Biochemist: The target is a 3-phosphoshikimate 1-carboxyvinyltransferase domain protein from Leptospira: MIPKKTKLKSREIEVPGDKSLSHRSVLFAALSKGKSKVTGFLEAEDPLNTMSAFAKLGLKVQKVKPGEYEFESPGKNKLVSPNVDLDFGNAGTGIRLSAGLICGLPGINATLTGDNSLKKRPMGRIIKPLSSMGASIVGLGEKETAPLKIEGKN

The starting minibinder is: GEILELDVFLFPHEFFEDEDGNEYLEMYALAQDPEDEDEYYVYILAWNIEKKKFFFKKEDTGELIEVEGKINTDNGFSVIAKIDKDLLDN

Structural biologist: Every structure and change in binding here is a prediction, not a measurement.

Biochemist: What does phenylalanine 11 to methionine do in the binder's first strand?

Structural biologist: Computed binding goes up sharply, and this design becomes the incumbent. Phenylalanine lies against the target's Leu27, Leu31, Leu97 and Leu101, and methionine keeps all but Leu31. A flexible hydrophobic chain probably fits among these helical leucines more easily than a rigid ring.

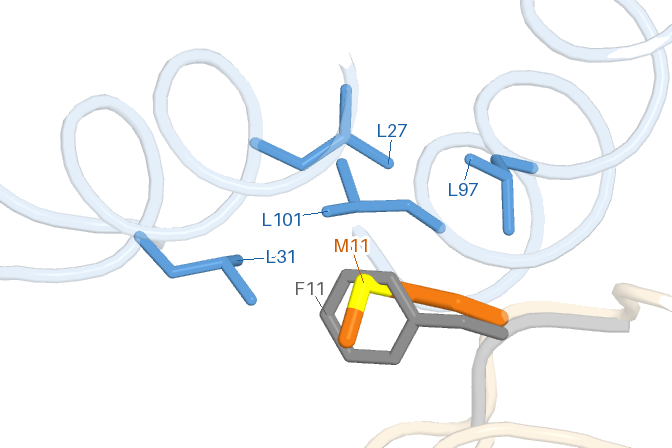
Phenylalanine 11 (gray) to methionine (orange), with target Leu27, Leu31, Leu97 and Leu101 in blue. Here and below, any dashes link polar atoms that lie close in one sampled model; the discussion ignores those that don't recur across predictions.

Biochemist: And next door, proline 12 to leucine?

Structural biologist: That brings a large predicted loss. Leucine still meets the target's Gly100, Ile126 and Leu130, but a backbone hydrogen bond to its Leu97 disappears. Proline's compact ring may hold the strand in a shape that suits this site.

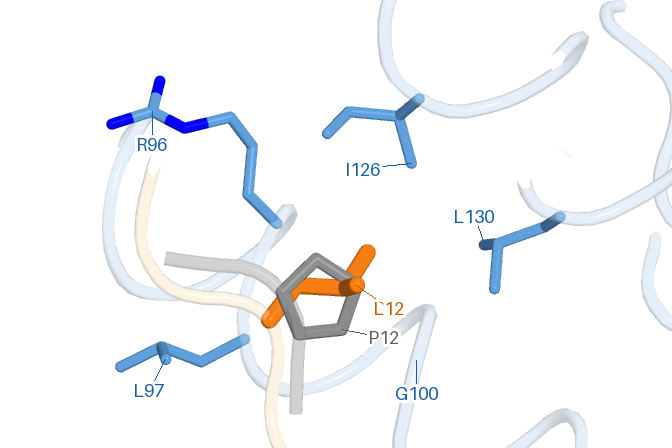
Proline 12 to leucine, with target Leu97, Gly100, Ile126 and Leu130.

Biochemist: What about asparagine 75 to tryptophan, in a loop?

Structural biologist: The modelled interface deteriorates badly. Either residue touches target Pro106, but nearby binder Phe77 loses its backbone hydrogen bond to target Gly104. The bulky indole may push the loop out of position.

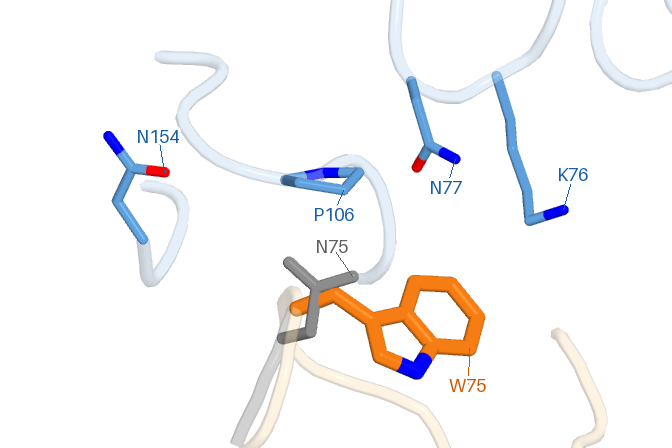
Asparagine 75 to tryptophan, with target Lys76, Asn77, Pro106 and Asn154.

Biochemist: In the same loop, how does glycine 76 to tryptophan fare?

Structural biologist: Computed binding goes down steeply. Glycine only grazes the target around Gly104 and Lys153, whereas tryptophan leans on its Lys76. Contacts shift elsewhere too, with binder Pro12 leaving target Leu130 and binder Met27 leaving target Met133. Making room for the ring seems to reseat the binder.

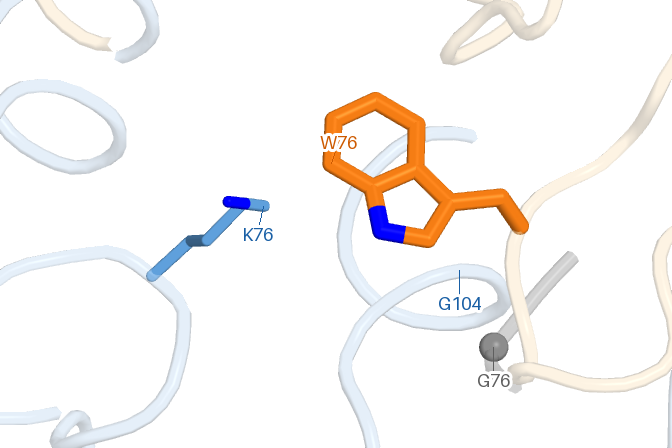
Glycine 76 to tryptophan, with the old binder overlaid on the new pose beside target Lys76 and Gly104.

Biochemist: What happens with valine 42 to glutamate, in the third strand?

Structural biologist: It gives a predicted gain and joins Met11 in the incumbent. Valine rests on target Phe28, while glutamate touches the target's Leu8 and forms a salt bridge with its Arg24. The backbone hydrogen bond also moves from target Lys4 to Thr6. Pairing with the positive arginine plausibly helps, though the shifted strand may contribute.

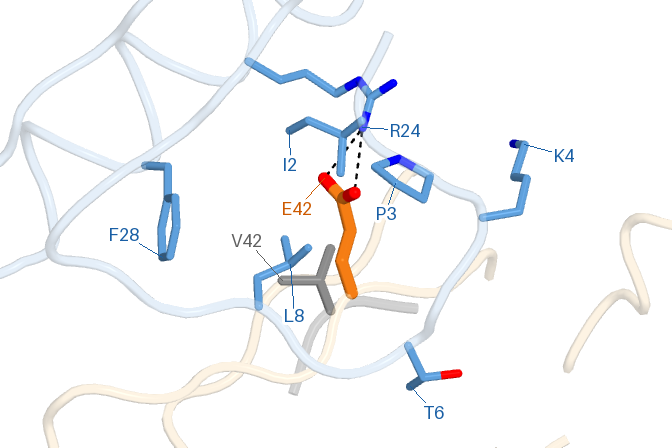
Valine 42 to glutamate, with target Lys4, Thr6, Leu8, Arg24 and Phe28.

Biochemist: Back in the first strand, phenylalanine 15 to tryptophan?

Structural biologist: Computed binding holds about level, so the incumbent stays. Both rings lie against target Arg125, and the larger one finds no additional partner.

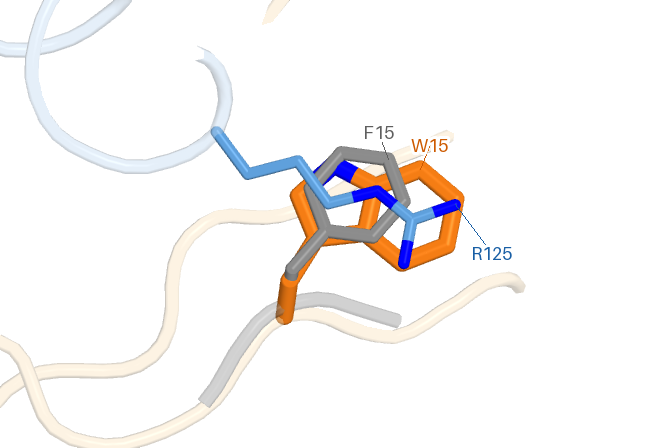
Phenylalanine 15 to tryptophan, with target Arg125.

Biochemist: How about tyrosine 40 to leucine, in the third strand?

Structural biologist: There is little predicted change, and tyrosine is kept. Leucine retains the contact with target Phe28, loses the hydrogen bond to target Ser32, and moves its backbone pairing from target Leu8 to Thr6. Hydrophobic cover for Phe28 may matter more than the lost bond.

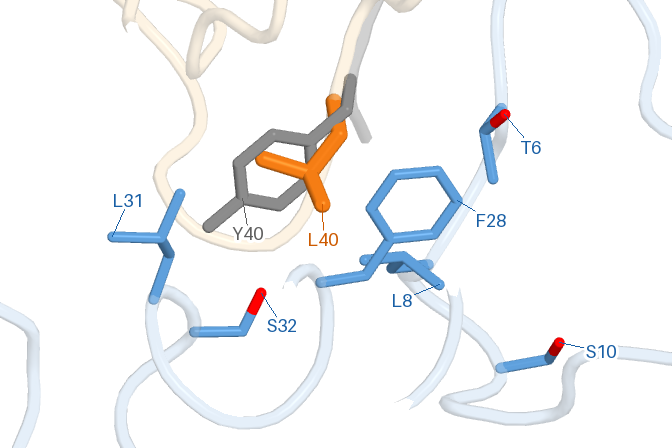
Tyrosine 40 to leucine, with target Thr6, Leu8, Phe28 and Ser32.

Biochemist: And leucine 30 to lysine, in the second strand?

Structural biologist: The modelled interface deteriorates. Lysine still reaches target Phe28, as leucine does, but it brings a charge to a greasy surface, where shedding water is probably costly. Binder Met11 also loses touch with target Leu101.

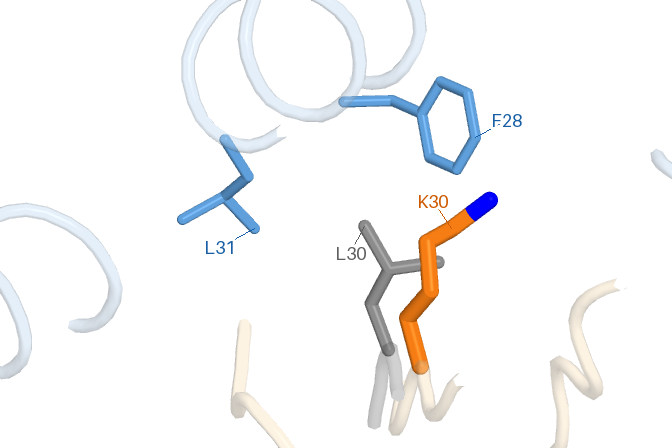
Leucine 30 to lysine, with target Phe28 and Leu31.

Biochemist: What does the loop mutation glutamate 59 to leucine do?

Structural biologist: It leaves computed binding essentially unchanged and is not carried forward. Glutamate just brushes target Lys4, and leucine settles against target Ile2. Contacts so near the end of the target chain appear to count for little.

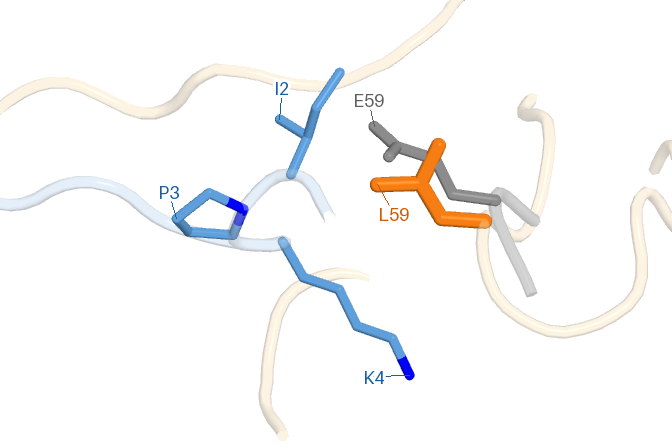
Glutamate 59 to leucine, with target Ile2, Pro3 and Lys4.

Biochemist: In another loop, phenylalanine 77 to methionine?

Structural biologist: The prediction is about even, so phenylalanine remains. Its ring contacts the target's Cys103, Met133, Gly134 and Ala135. Methionine stays against Met133 and Ala135 and makes a backbone hydrogen bond to Cys103, suggesting that either hydrophobic residue can serve this patch.

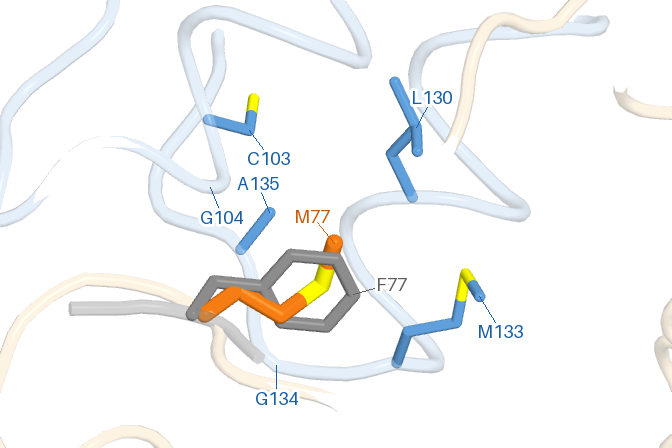
Phenylalanine 77 to methionine, with target Cys103, Met133, Gly134 and Ala135.

Biochemist: What comes of tyrosine 28 to aspartate, in the second strand?

Structural biologist: A predicted loss. Tyrosine lies against the target's Arg24 and Leu97, while aspartate forms a salt bridge with that arginine but gives up the leucine. Binder Leu10 also loses its backbone hydrogen bond to target Leu101. The charge pair apparently cannot replace the ring's packing.

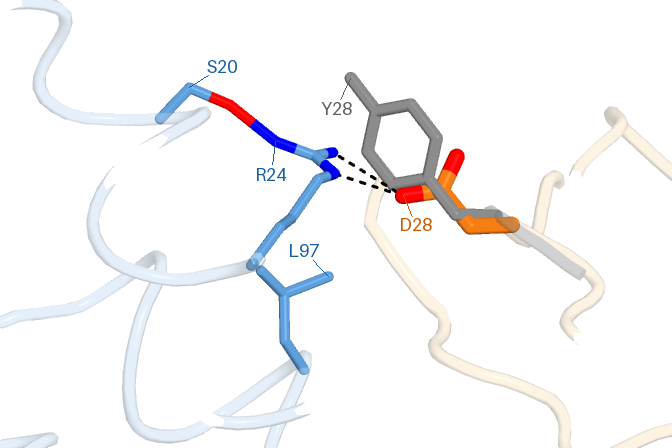
Tyrosine 28 to aspartate, with target Ser20, Arg24 and Leu97.

Biochemist: How does the design with proline 12 to tyrosine compare?

Structural biologist: Computed binding falls far below the incumbent's. Tyrosine keeps target Ile126 and reaches Arg96, but loses the target's Gly100 and Leu130 and the backbone bond to its Leu97. Leucine forfeits that bond too, so proline's size and backbone constraint both look important.

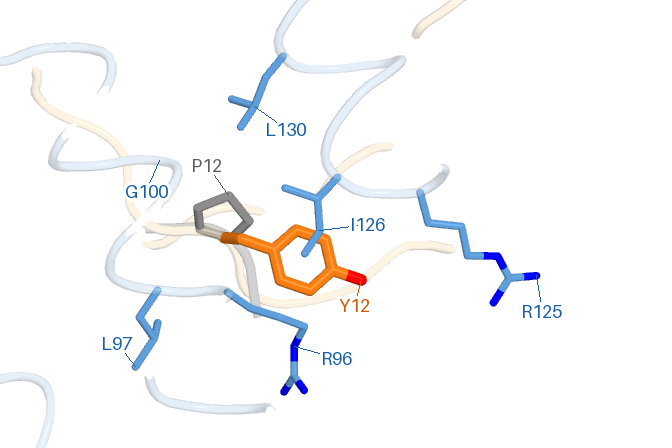
Proline 12 to tyrosine, with target Arg96, Leu97, Gly100, Ile126 and Leu130.

Biochemist: What about reversing a loop charge, glutamate 39 to arginine?

Structural biologist: Predicted binding hardly moves, and the incumbent stands. Glutamate forms salt bridges with the target's Lys7 and Lys9, whereas arginine has no lasting partner. Those bridges may be worth little because water competes for the charges.

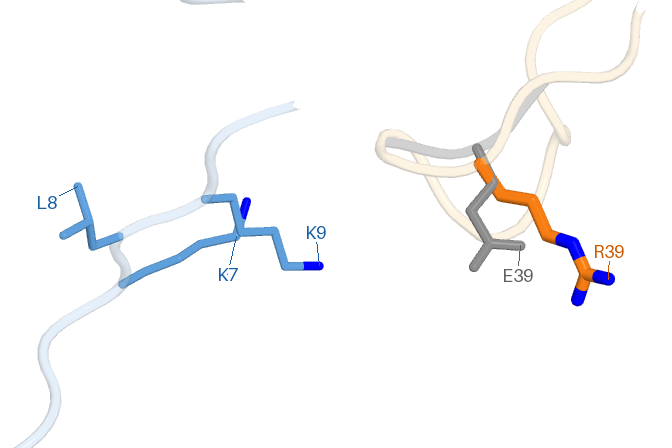
Glutamate 39 to arginine, with target Lys7, Leu8 and Lys9.

Biochemist: And serine 78 to arginine, in the seventh strand?

Structural biologist: The modelled interface improves, making this design the incumbent. Serine has no consistent contact, but arginine rests against target Gly104, and neighbouring binder Phe77 gains a backbone hydrogen bond to target Cys103. No salt bridge appears for the new arginine, so its reach may matter more than its charge.

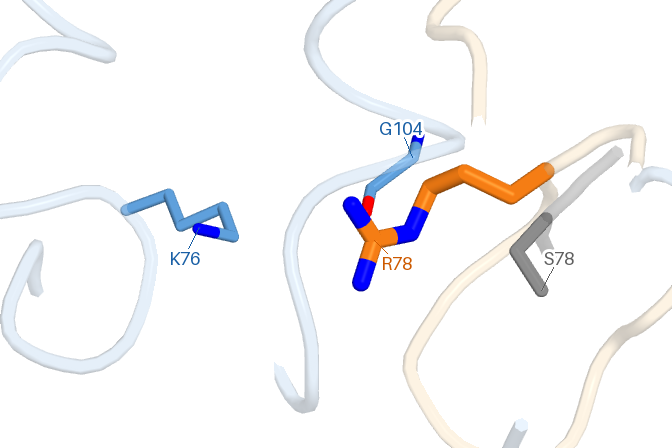
Serine 78 to arginine, with target Lys76 and Gly104.

Biochemist: What does isoleucine 71 to methionine do in the sixth strand?

Structural biologist: Computed binding goes down. Isoleucine presses on target Met133, while methionine bonds to that residue's backbone and lies against target Gly134 and Ala135. Elsewhere, binder Phe9 loses target Leu101 and binder Leu25 loses target Pro129. The stiffer, branched isoleucine may seat the binder better.

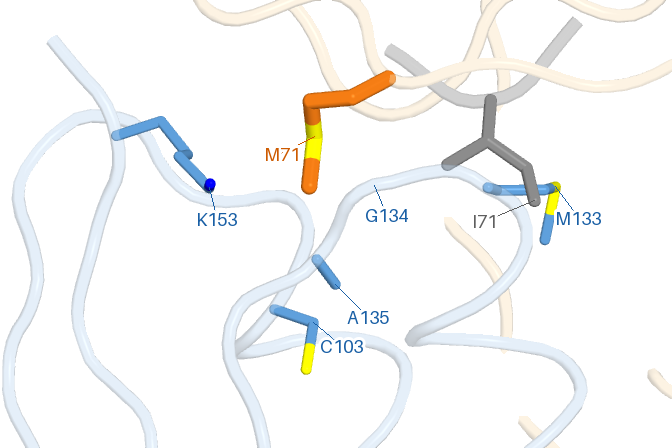
Isoleucine 71 to methionine, with the old binder overlaid on the new pose beside target Met133, Gly134 and Ala135.

Biochemist: And the loop mutation glutamate 39 to alanine?

Structural biologist: It is roughly neutral for predicted binding, so glutamate stays. Alanine still touches target Lys7 but loses the salt bridge to it and the contact with target Lys9. As with arginine here, the negative charge seems dispensable.

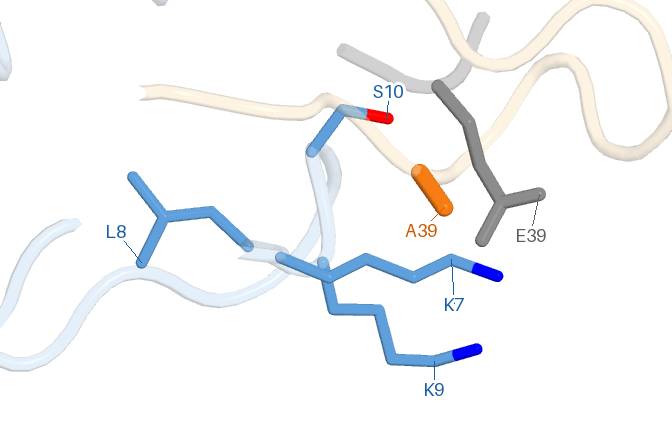
Glutamate 39 to alanine, with target Lys7, Leu8, Lys9 and Ser10.

Biochemist: Which design comes out best overall?

Structural biologist: The one combining phenylalanine 11 to methionine, valine 42 to glutamate and serine 78 to arginine, with a large predicted gain over the start: GEILELDVFLMPHEFFEDEDGNEYLEMYALAQDPEDEDEYYEYILAWNIEKKKFFFKKEDTGELIEVEGKINTDNGFRVIAKIDKDLLDN

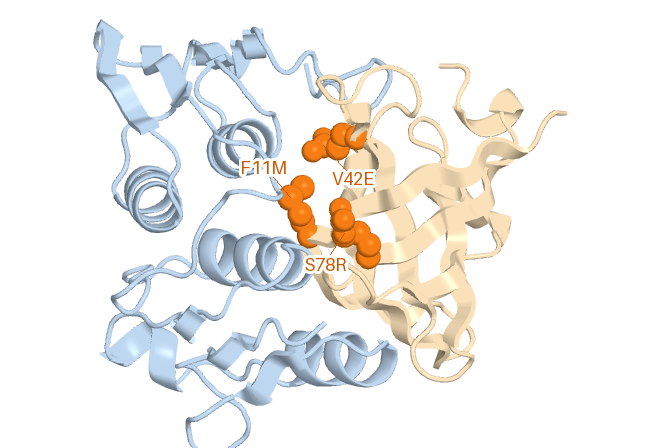
The final complex, with the target pale blue, the binder pale orange, and binder Met11, Glu42 and Arg78 as orange spheres.

Biochemist: So what does this target want from a binder?

Structural biologist: The predictions favor hydrophobic strands laid across its helices. On the binder, that means flexible Met11 among the target's leucines, compact Pro12, aromatic Tyr28, nonpolar Leu30 on target Phe28, and branched Ile71 on target Met133. Around that core, they favor glutamate at binder position 42 to pair with target Arg24, and a long arginine at 78 to reach target Gly104.

There is latitude for another aromatic at binder position 15 and another hydrophobic residue at 40 or 77, and neither 39 nor 59 needs its acid. The predictions argue against larger residues in place of the binder's Pro12, tryptophan at its loop positions 75 and 76, and trading its hydrophobic packing at 28 or 30 for a charge.